# Nanobody mutations against a periplasmic heavy metal sensor

The target is a periplasmic heavy metal sensor from unclassified Chloroflexota, possibly a single domain of it.

Target sequence: MAGLFGSKKDKRPIDVGLASLVGSDEATAIEFWKKRFELTAAVPNDIARVGALTPQMRELTRIDNLEERKRLTKARLIAFAKLAPEQRQLIAAARRKAFDVDRGVMETDQKLVDELLPTLDASIRSAYPQS

Starting nanobody, numbered sequentially along the chain: QVQLVESGGGLVQAGGSLRLSCAASGSSFALDTMGWYRQAPGKQREVVATSFIDGTTNYADSVKGRFTISRDNDKNTVDLQMNNLKPEDTADYYCRALDFANPYLVLSYWGQGTQVTVSS

The predicted pose of the binder on its target:
């Protein structure tokens, strides 16, 4: 059978949401997160930024495959470090407030961040506050 | 609806070359990434090469130096030039495009695939 549009396979090609990045290369995942963070930082107020960020963290923590969740989280950590300092401050502030919105999700994410961040290059780690 | 149409697959002897093409139709805007994935029999689908809208590219280690991805933003096409082909490059090759324009929604499009067979 020729692989023309209109086959059964062609009618199911679209994935939506964060799950669409499962199986993507690291560079694609980094670019996705960088674009999302830039748009989130451009949201005009703190409450709205928390509202843009928290669902993204919730969706990420719902990815069942741990290795894929680690890979996407690593890409997110790298993307954050590539932001302008002003953007990083806005995202970090929203993240701190997200703990008040969905503590369970944010603690789950933080555990993975704590595991992965030490494995990254020093240039990436320097974008994050020290404890 | 965005549709991806692949072409250029076939049978080739080891050491040979093949060029795959993929055209995106139905899009009035440039897609954020276009790229090639492959799936060999009994293996999971893996990324081969990715081209970003700003012209940067990324390659799997196994194909670096042998494969070249190129993109035409005006036509929304992406090609994969495959040189010095090896039997382990035998797989179904799939075009994929991603659209990140909406920060809350990732749209992913897949082509139907084109078979590449590299004989020894």
């Amino acid at each position: 059978m020729a692989g023309l549009f209109g086959s059964k396979k062609d009618k199911r090609p679209i994935d939506v949401g964060l799950a669409s990045l499962v199986g993507s290369d690291e560079a694609t995942a980094i670019e996705f997160w960088k674009k999302r963070f830039e748009l989130t930082a451009a949201v005009p107020n703190d409450i709205a930024r928390v509202g843009a960020l928290t669902p993204q963290m919730r969706e990420l923590t719902r990815i069942d495959n741990l290795e894929e969740r680690k890979r996407l989280t690593k890409a997110r950590l790298i993307a954050f470090a590539k932001l302008a300092p002003e953007q990083r401050q806005l995202i970090a502030a929203a993240r701190r407030k997200a703990f008040d919105v969905d503590r369970g999700v944010m603690e789950t994410d933080q555990k993975l961040v704590d595991e992965l961040l030490p494995t990254l290059d020093a240039s990436i780690r320097s974008a994050y506050p020290q404890s | 609806q965005v549709q991806l149409v692949e072409s250029g697959g076939g049978l080739v002897q080891a050491g040979g070359s093949l060029r795959l093409s993929c055209a995106a139709s139905g899009s009035s805007f440039a897609l954020d990434t276009m790229g090639w994935y492959r799936q060999a029999p009994g293996k999971q689908r893996e990324v081969v090469a990715t081209s970003f809208i700003d012209g940067t590219t990324n390659y799997a280690d196994s194909v670096k130096g042998r494969f070249t991805i190129s993109r035409d933003n005006d036509k929304n096409t992406v090609d994969l030039q495959m040189n010095n082909l090896k039997p382990e490059d035998t797989a179904d090759y799939y075009c994929r495009a991603l659209d990140f324009a909406n920060p809350y929604l990732v749209l992913s499009y897949w082509g139907q695939g084109t078979q590449v067979t590299v004989s020894s």

Every structure and binding effect described here is computed rather than measured.

## Trial 1: Arg96 to His, Pro103 to Trp, Val106 to Arg

These three CDR3 mutations are predicted to impair binding. In the starting nanobody, Arg96 hydrogen-bonds to the backbone of target Ser20, Pro103 rests on target Leu39, and Val106 lies against target Gly17, Ser20 and Phe32. Larger side chains may crowd the last two sites, but the variant has no reliable pose to examine. The start remains the running best.

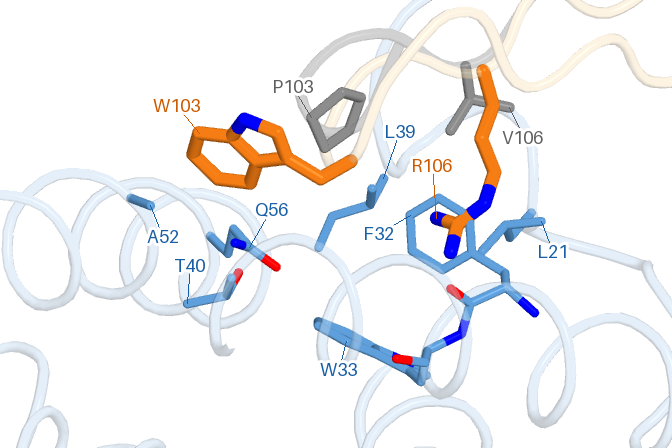
Pro103 to Trp and Val106 to Arg, overlaid on the earlier pose near target Phe32 and Leu39, with old side chains gray, new ones orange and target residues blue. Here and below, any dashes link polar atoms that lie close in one sampled model; some don't hold up in repeat predictions, and the text doesn't count them.

## Trial 2: Asp32 to Tyr, Arg96 to Ser, Phe100 to Val

Predicted affinity is lower, and the mutations are dropped. They remove the side chains that form a salt bridge with target Lys35 (Asp32), reach target Ser20 (Arg96) and cover target Leu21, Phe32 and Lys35 (Phe100). No dependable pose emerges, and any of these losses could matter.

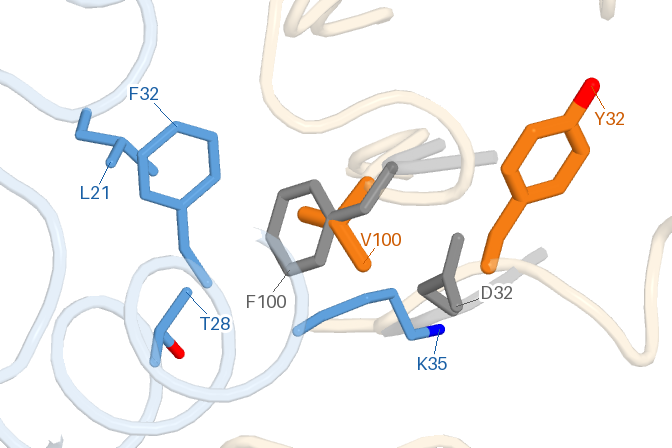
Phe100 to Val and Asp32 to Tyr, overlaid on the earlier pose near target Phe32 and Lys35.

## Trial 3: Arg96 to Ser, Phe100 to Ile

This pair is predicted to diminish binding and is discarded. The pose is uncertain even with the nanobody's Asp32 intact. Serine probably cannot match arginine's reach, and isoleucine lacks phenylalanine's broad ring, though the two effects cannot be separated.

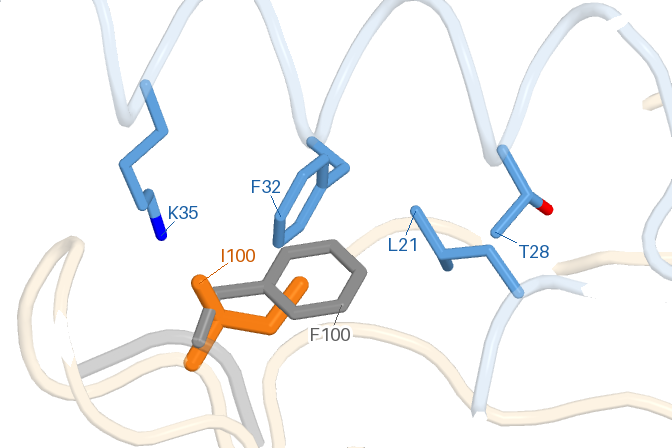
Phe100 to Ile, overlaid on the earlier pose near target Leu21, Phe32 and Lys35.

## Trial 4: Leu31 to Phe, Phe52 to Leu

The two mutations are predicted to improve binding and become part of the running best. Nanobody position 31, in CDR1, makes no stable contact either way. In CDR2, Leu52 keeps phenylalanine's contacts with target Ala27 and Glu31 but gives up Thr28, which the nanobody's Thr33 now touches. The smaller side chain may let this helix settle differently, although nanobody Asn58 loses its hydrogen bond to target Asp25.

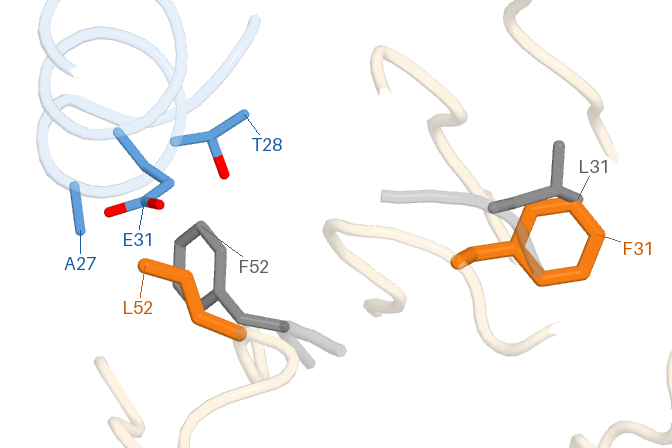
Phe52 to Leu and Leu31 to Phe, with target Ala27, Thr28 and Glu31.

## Trial 5: Pro103 to Leu, Val106 to Asn

Predicted affinity is much lower, so the running best stands. Pro103 had nestled against target Phe32, Lys35, Arg36 and Leu39, and Val106 against Gly17, Ser20, Leu21 and Phe32. Replacing both may unsettle CDR3, but no trustworthy pose shows how.

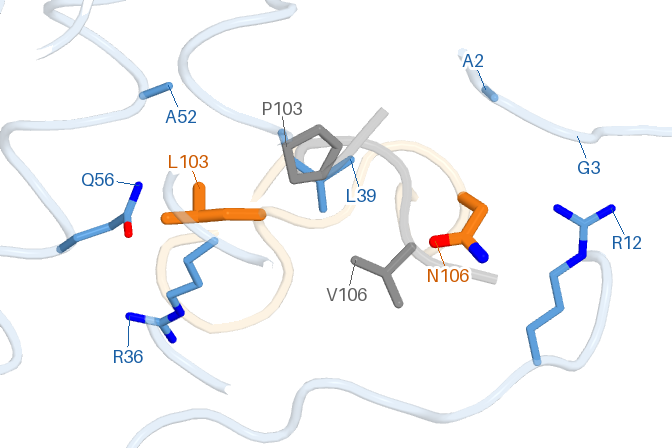
Val106 to Asn and Pro103 to Leu, with target Arg36, Leu39 and Gln56.

## Trial 6: Thr33 to Val, Pro103 to Leu, Val106 to Asn

Together these are predicted to boost binding greatly, giving a new running best. The pose shifts. Leu103 lies against target Arg36 and Leu39, while Asn106 hydrogen-bonds to target Arg36, pairs backbone to backbone with Gly17 and still touches Phe32.

Only Thr33 to Val separates this variant from trial 5, so it makes the difference in this combination. Valine swaps threonine's hydroxyl for a methyl group, yet both touch target Thr28, and the contacts do not explain so large an effect.

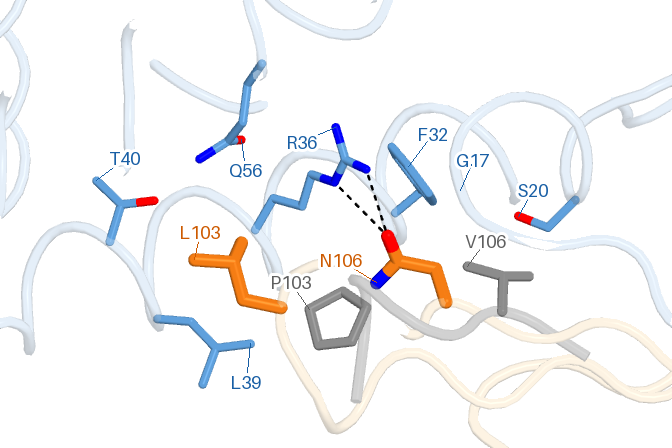
Val106 to Asn and Pro103 to Leu, with target Gly17, Phe32, Arg36 and Leu39.

## Trial 7: Asp32 to Gln, Leu105 to Ala, Leu107 to Tyr

Predicted affinity is higher, and all three mutations join the running best. Asp32 had paired with target Lys35 but also sat near the negative Glu31; neutral Gln32 loses both the attraction and the repulsion. Ala105 just grazes target Asp15, where leucine had no lasting contact. Tyr107 lies on target Ile14 and Asp15, whereas leucine touched Val16. Charge relief and the broader ring may both help.

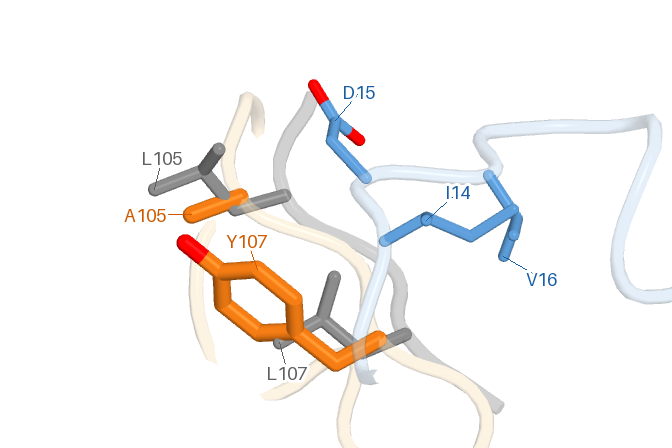
Leu107 to Tyr and Leu105 to Ala, with target Ile14, Asp15 and Val16.

## Trial 8: Leu103 to Tyr, Tyr107 to His

This pair is predicted to impair binding severely and is set aside. Tyrosine may fit poorly against target Arg36 and Leu39, and histidine offers target Ile14 a smaller, more polar ring. The pose is too uncertain to check either idea.

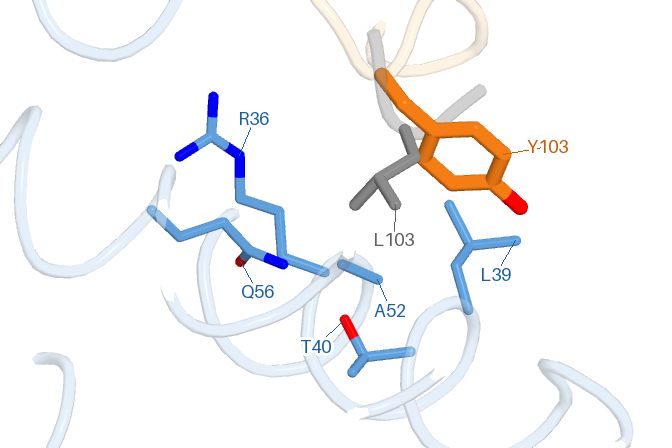
Leu103 to Tyr, overlaid on the earlier pose near target Arg36 and Leu39.

## Trial 9: Leu103 to Pro, Asn106 to Val, Tyr107 to Leu

Restoring these starting residues is predicted to diminish binding sharply, so the running best holds. Pro103 makes backbone hydrogen bonds to target Arg36 and Gln56, but Val106 lacks asparagine's bonds to target Asp15, Val16 and Arg36. Leu107 only brushes target Ile14 and Asp15. The losses apparently outweigh the gains.

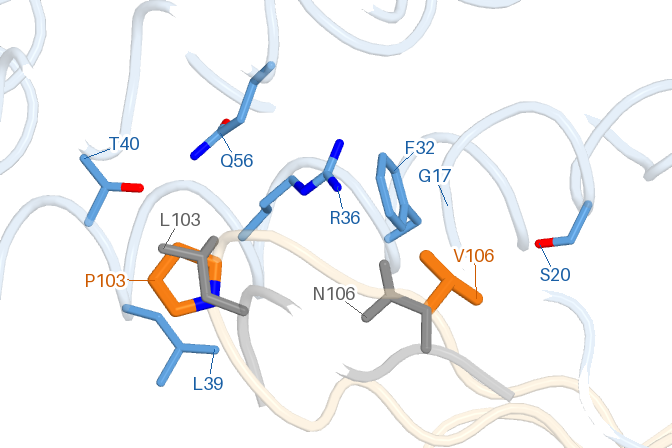
Asn106 to Val and Leu103 to Pro, with target Phe32, Arg36, Leu39 and Gln56.

## Trial 10: Asn102 to Gly, Asn106 to Val

Predicted affinity is far lower, and neither mutation is kept. Either residue at 102 only skims target Leu39, though glycine may loosen CDR3. Val106 retains just the contact with target Phe32, and nanobody Tyr107 slips off target Ile14.

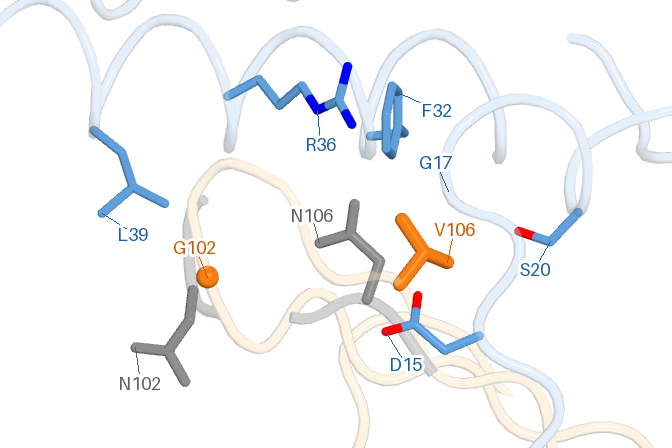
Asn106 to Val and Asn102 to Gly, with target Asp15, Phe32, Arg36 and Leu39.

## Trial 11: Leu52 to Phe, Asn106 to Val

These reversions are predicted to impair binding and are not retained. Phe52 adds contacts with target Ala27 and Thr28, and Val106 pairs with the backbone of target Gly17. Valine's side chain cannot hydrogen-bond to target Arg36, however, which may contribute to the decline.

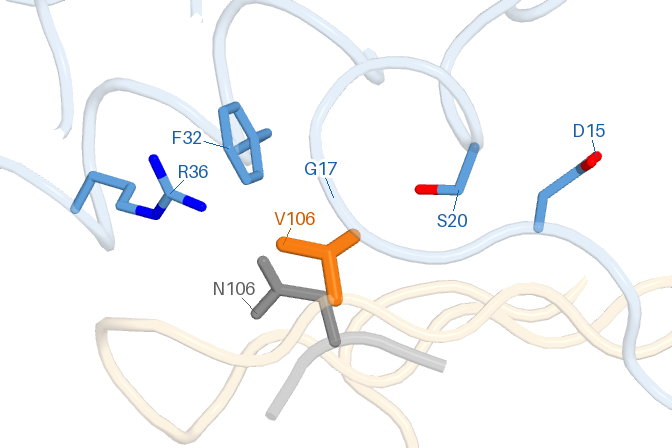
Asn106 to Val, with target Asp15, Gly17, Phe32 and Arg36.

## Trial 12: Thr50 to Phe, Leu103 to Gln, Tyr104 to Gln

Predicted affinity is much lower, leaving the running best unchanged. Phenylalanine cannot reproduce Thr50's hydrogen bond to target Asp25. The glutamines replace a nonpolar contact with target Leu39 at 103 and a tyrosine bonded to the backbone of target Ala52 at 104. With no credible pose, the cause stays unresolved.

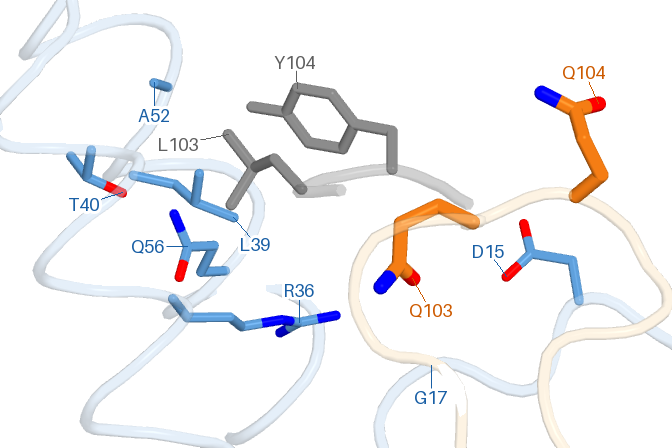
Leu103 to Gln and Tyr104 to Gln, overlaid on the earlier pose near target Arg36, Leu39 and Ala52.

## Trial 13: Val33 to Ala, Asn106 to Val

The pair is predicted to diminish binding and is dropped. The shorter Ala33 scarcely reaches target Thr28, and Val106 again forfeits asparagine's hydrogen bonds. Nanobody Asp54 also approaches target Glu31, bringing two negative charges together.

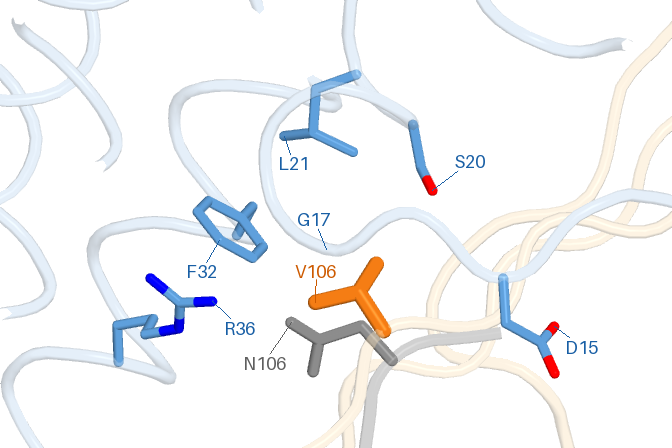
Asn106 to Val, with target Asp15, Gly17, Phe32 and Arg36.

## Trial 14: Leu98 to Thr, Asn102 to Gln, Tyr109 to Phe

These mutations are predicted to impair binding heavily, and none is adopted. Leu98 had only light contact with target Ser20 and Thr28, as had Asn102 with Leu39, while Tyr109 rested on target Pro13. Such modest contacts do not explain why no reliable pose remains; the original residues may support the shape of CDR3.

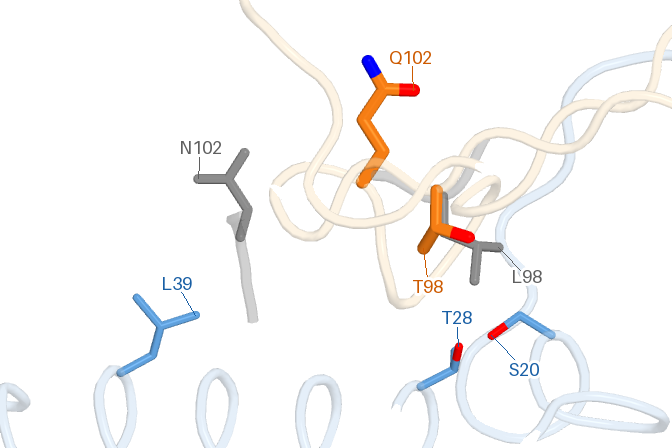
Asn102 to Gln and Leu98 to Thr, overlaid on the earlier pose near target Ser20, Thr28 and Leu39.

## Trial 15: Asn106 to Ile, Tyr109 to Leu

Predicted affinity is far lower, so the running best stays. In a shifted pose, Ile106 touches target Leu21 and Phe32 but makes none of asparagine's hydrogen bonds, and Leu109 loses target Pro13. Nonpolar contact at 106 seems insufficient to offset these losses.

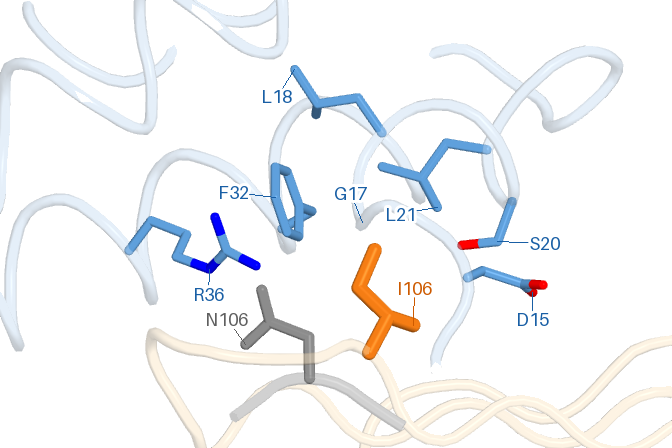
Asn106 to Ile, with target Asp15, Leu21, Phe32 and Arg36.

## The best design and what the target favors

The best design comes from trial 7 and also carries the mutations of trials 4 and 6. Its predicted affinity is far higher than the start's, and its interface is modelled with confidence.

Final sequence: QVQLVESGGGLVQAGGSLRLSCAASGSSFAFQVMGWYRQAPGKQREVVATSLIDGTTNYADSVKGRFTISRDNDKNTVDLQMNNLKPEDTADYYCRALDFANLYANYSYWGQGTQVTVSS

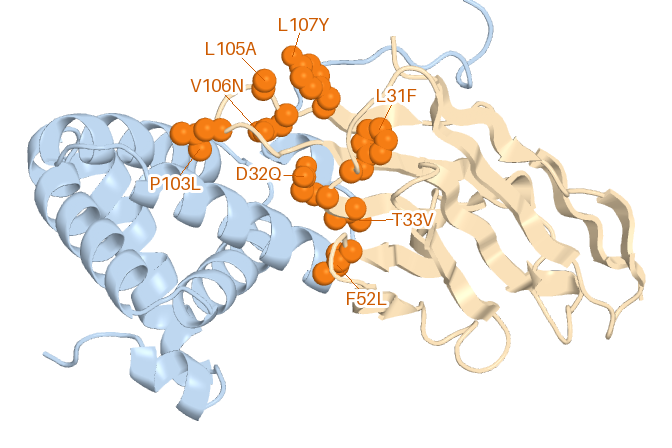
The whole final complex, with the target pale blue, the nanobody pale orange and side chains that differ from the start as orange spheres.

The predictions favor a CDR3 that spans the target's Pro13 to Gly17 loop and the helix bearing Phe32, Arg36 and Leu39. Nanobody Asn106 links the two through hydrogen bonds. Every later variant with valine or isoleucine there fares worse, though always alongside other mutations. Around it, the favored nanobody residues are aromatic Phe100 against target Phe32, aliphatic Leu103 against Leu39, and tyrosines at 107 and 109 along the loop. Arg96 and Tyr104 hydrogen-bond to the target backbone at Ser20 and Ala52.

Outside CDR3, the predictions favor a hydroxyl at nanobody position 50 for target Asp25, leucine at 52 beside Glu31, and valine at 33 against Thr28. They suggest avoiding acidic side chains near target Glu31, large aromatics at nanobody position 103, and shorter residues at 96 and 100. These preferences depend on context: Leu103 and Asn106 are predicted to help only in designs that also carry Val33.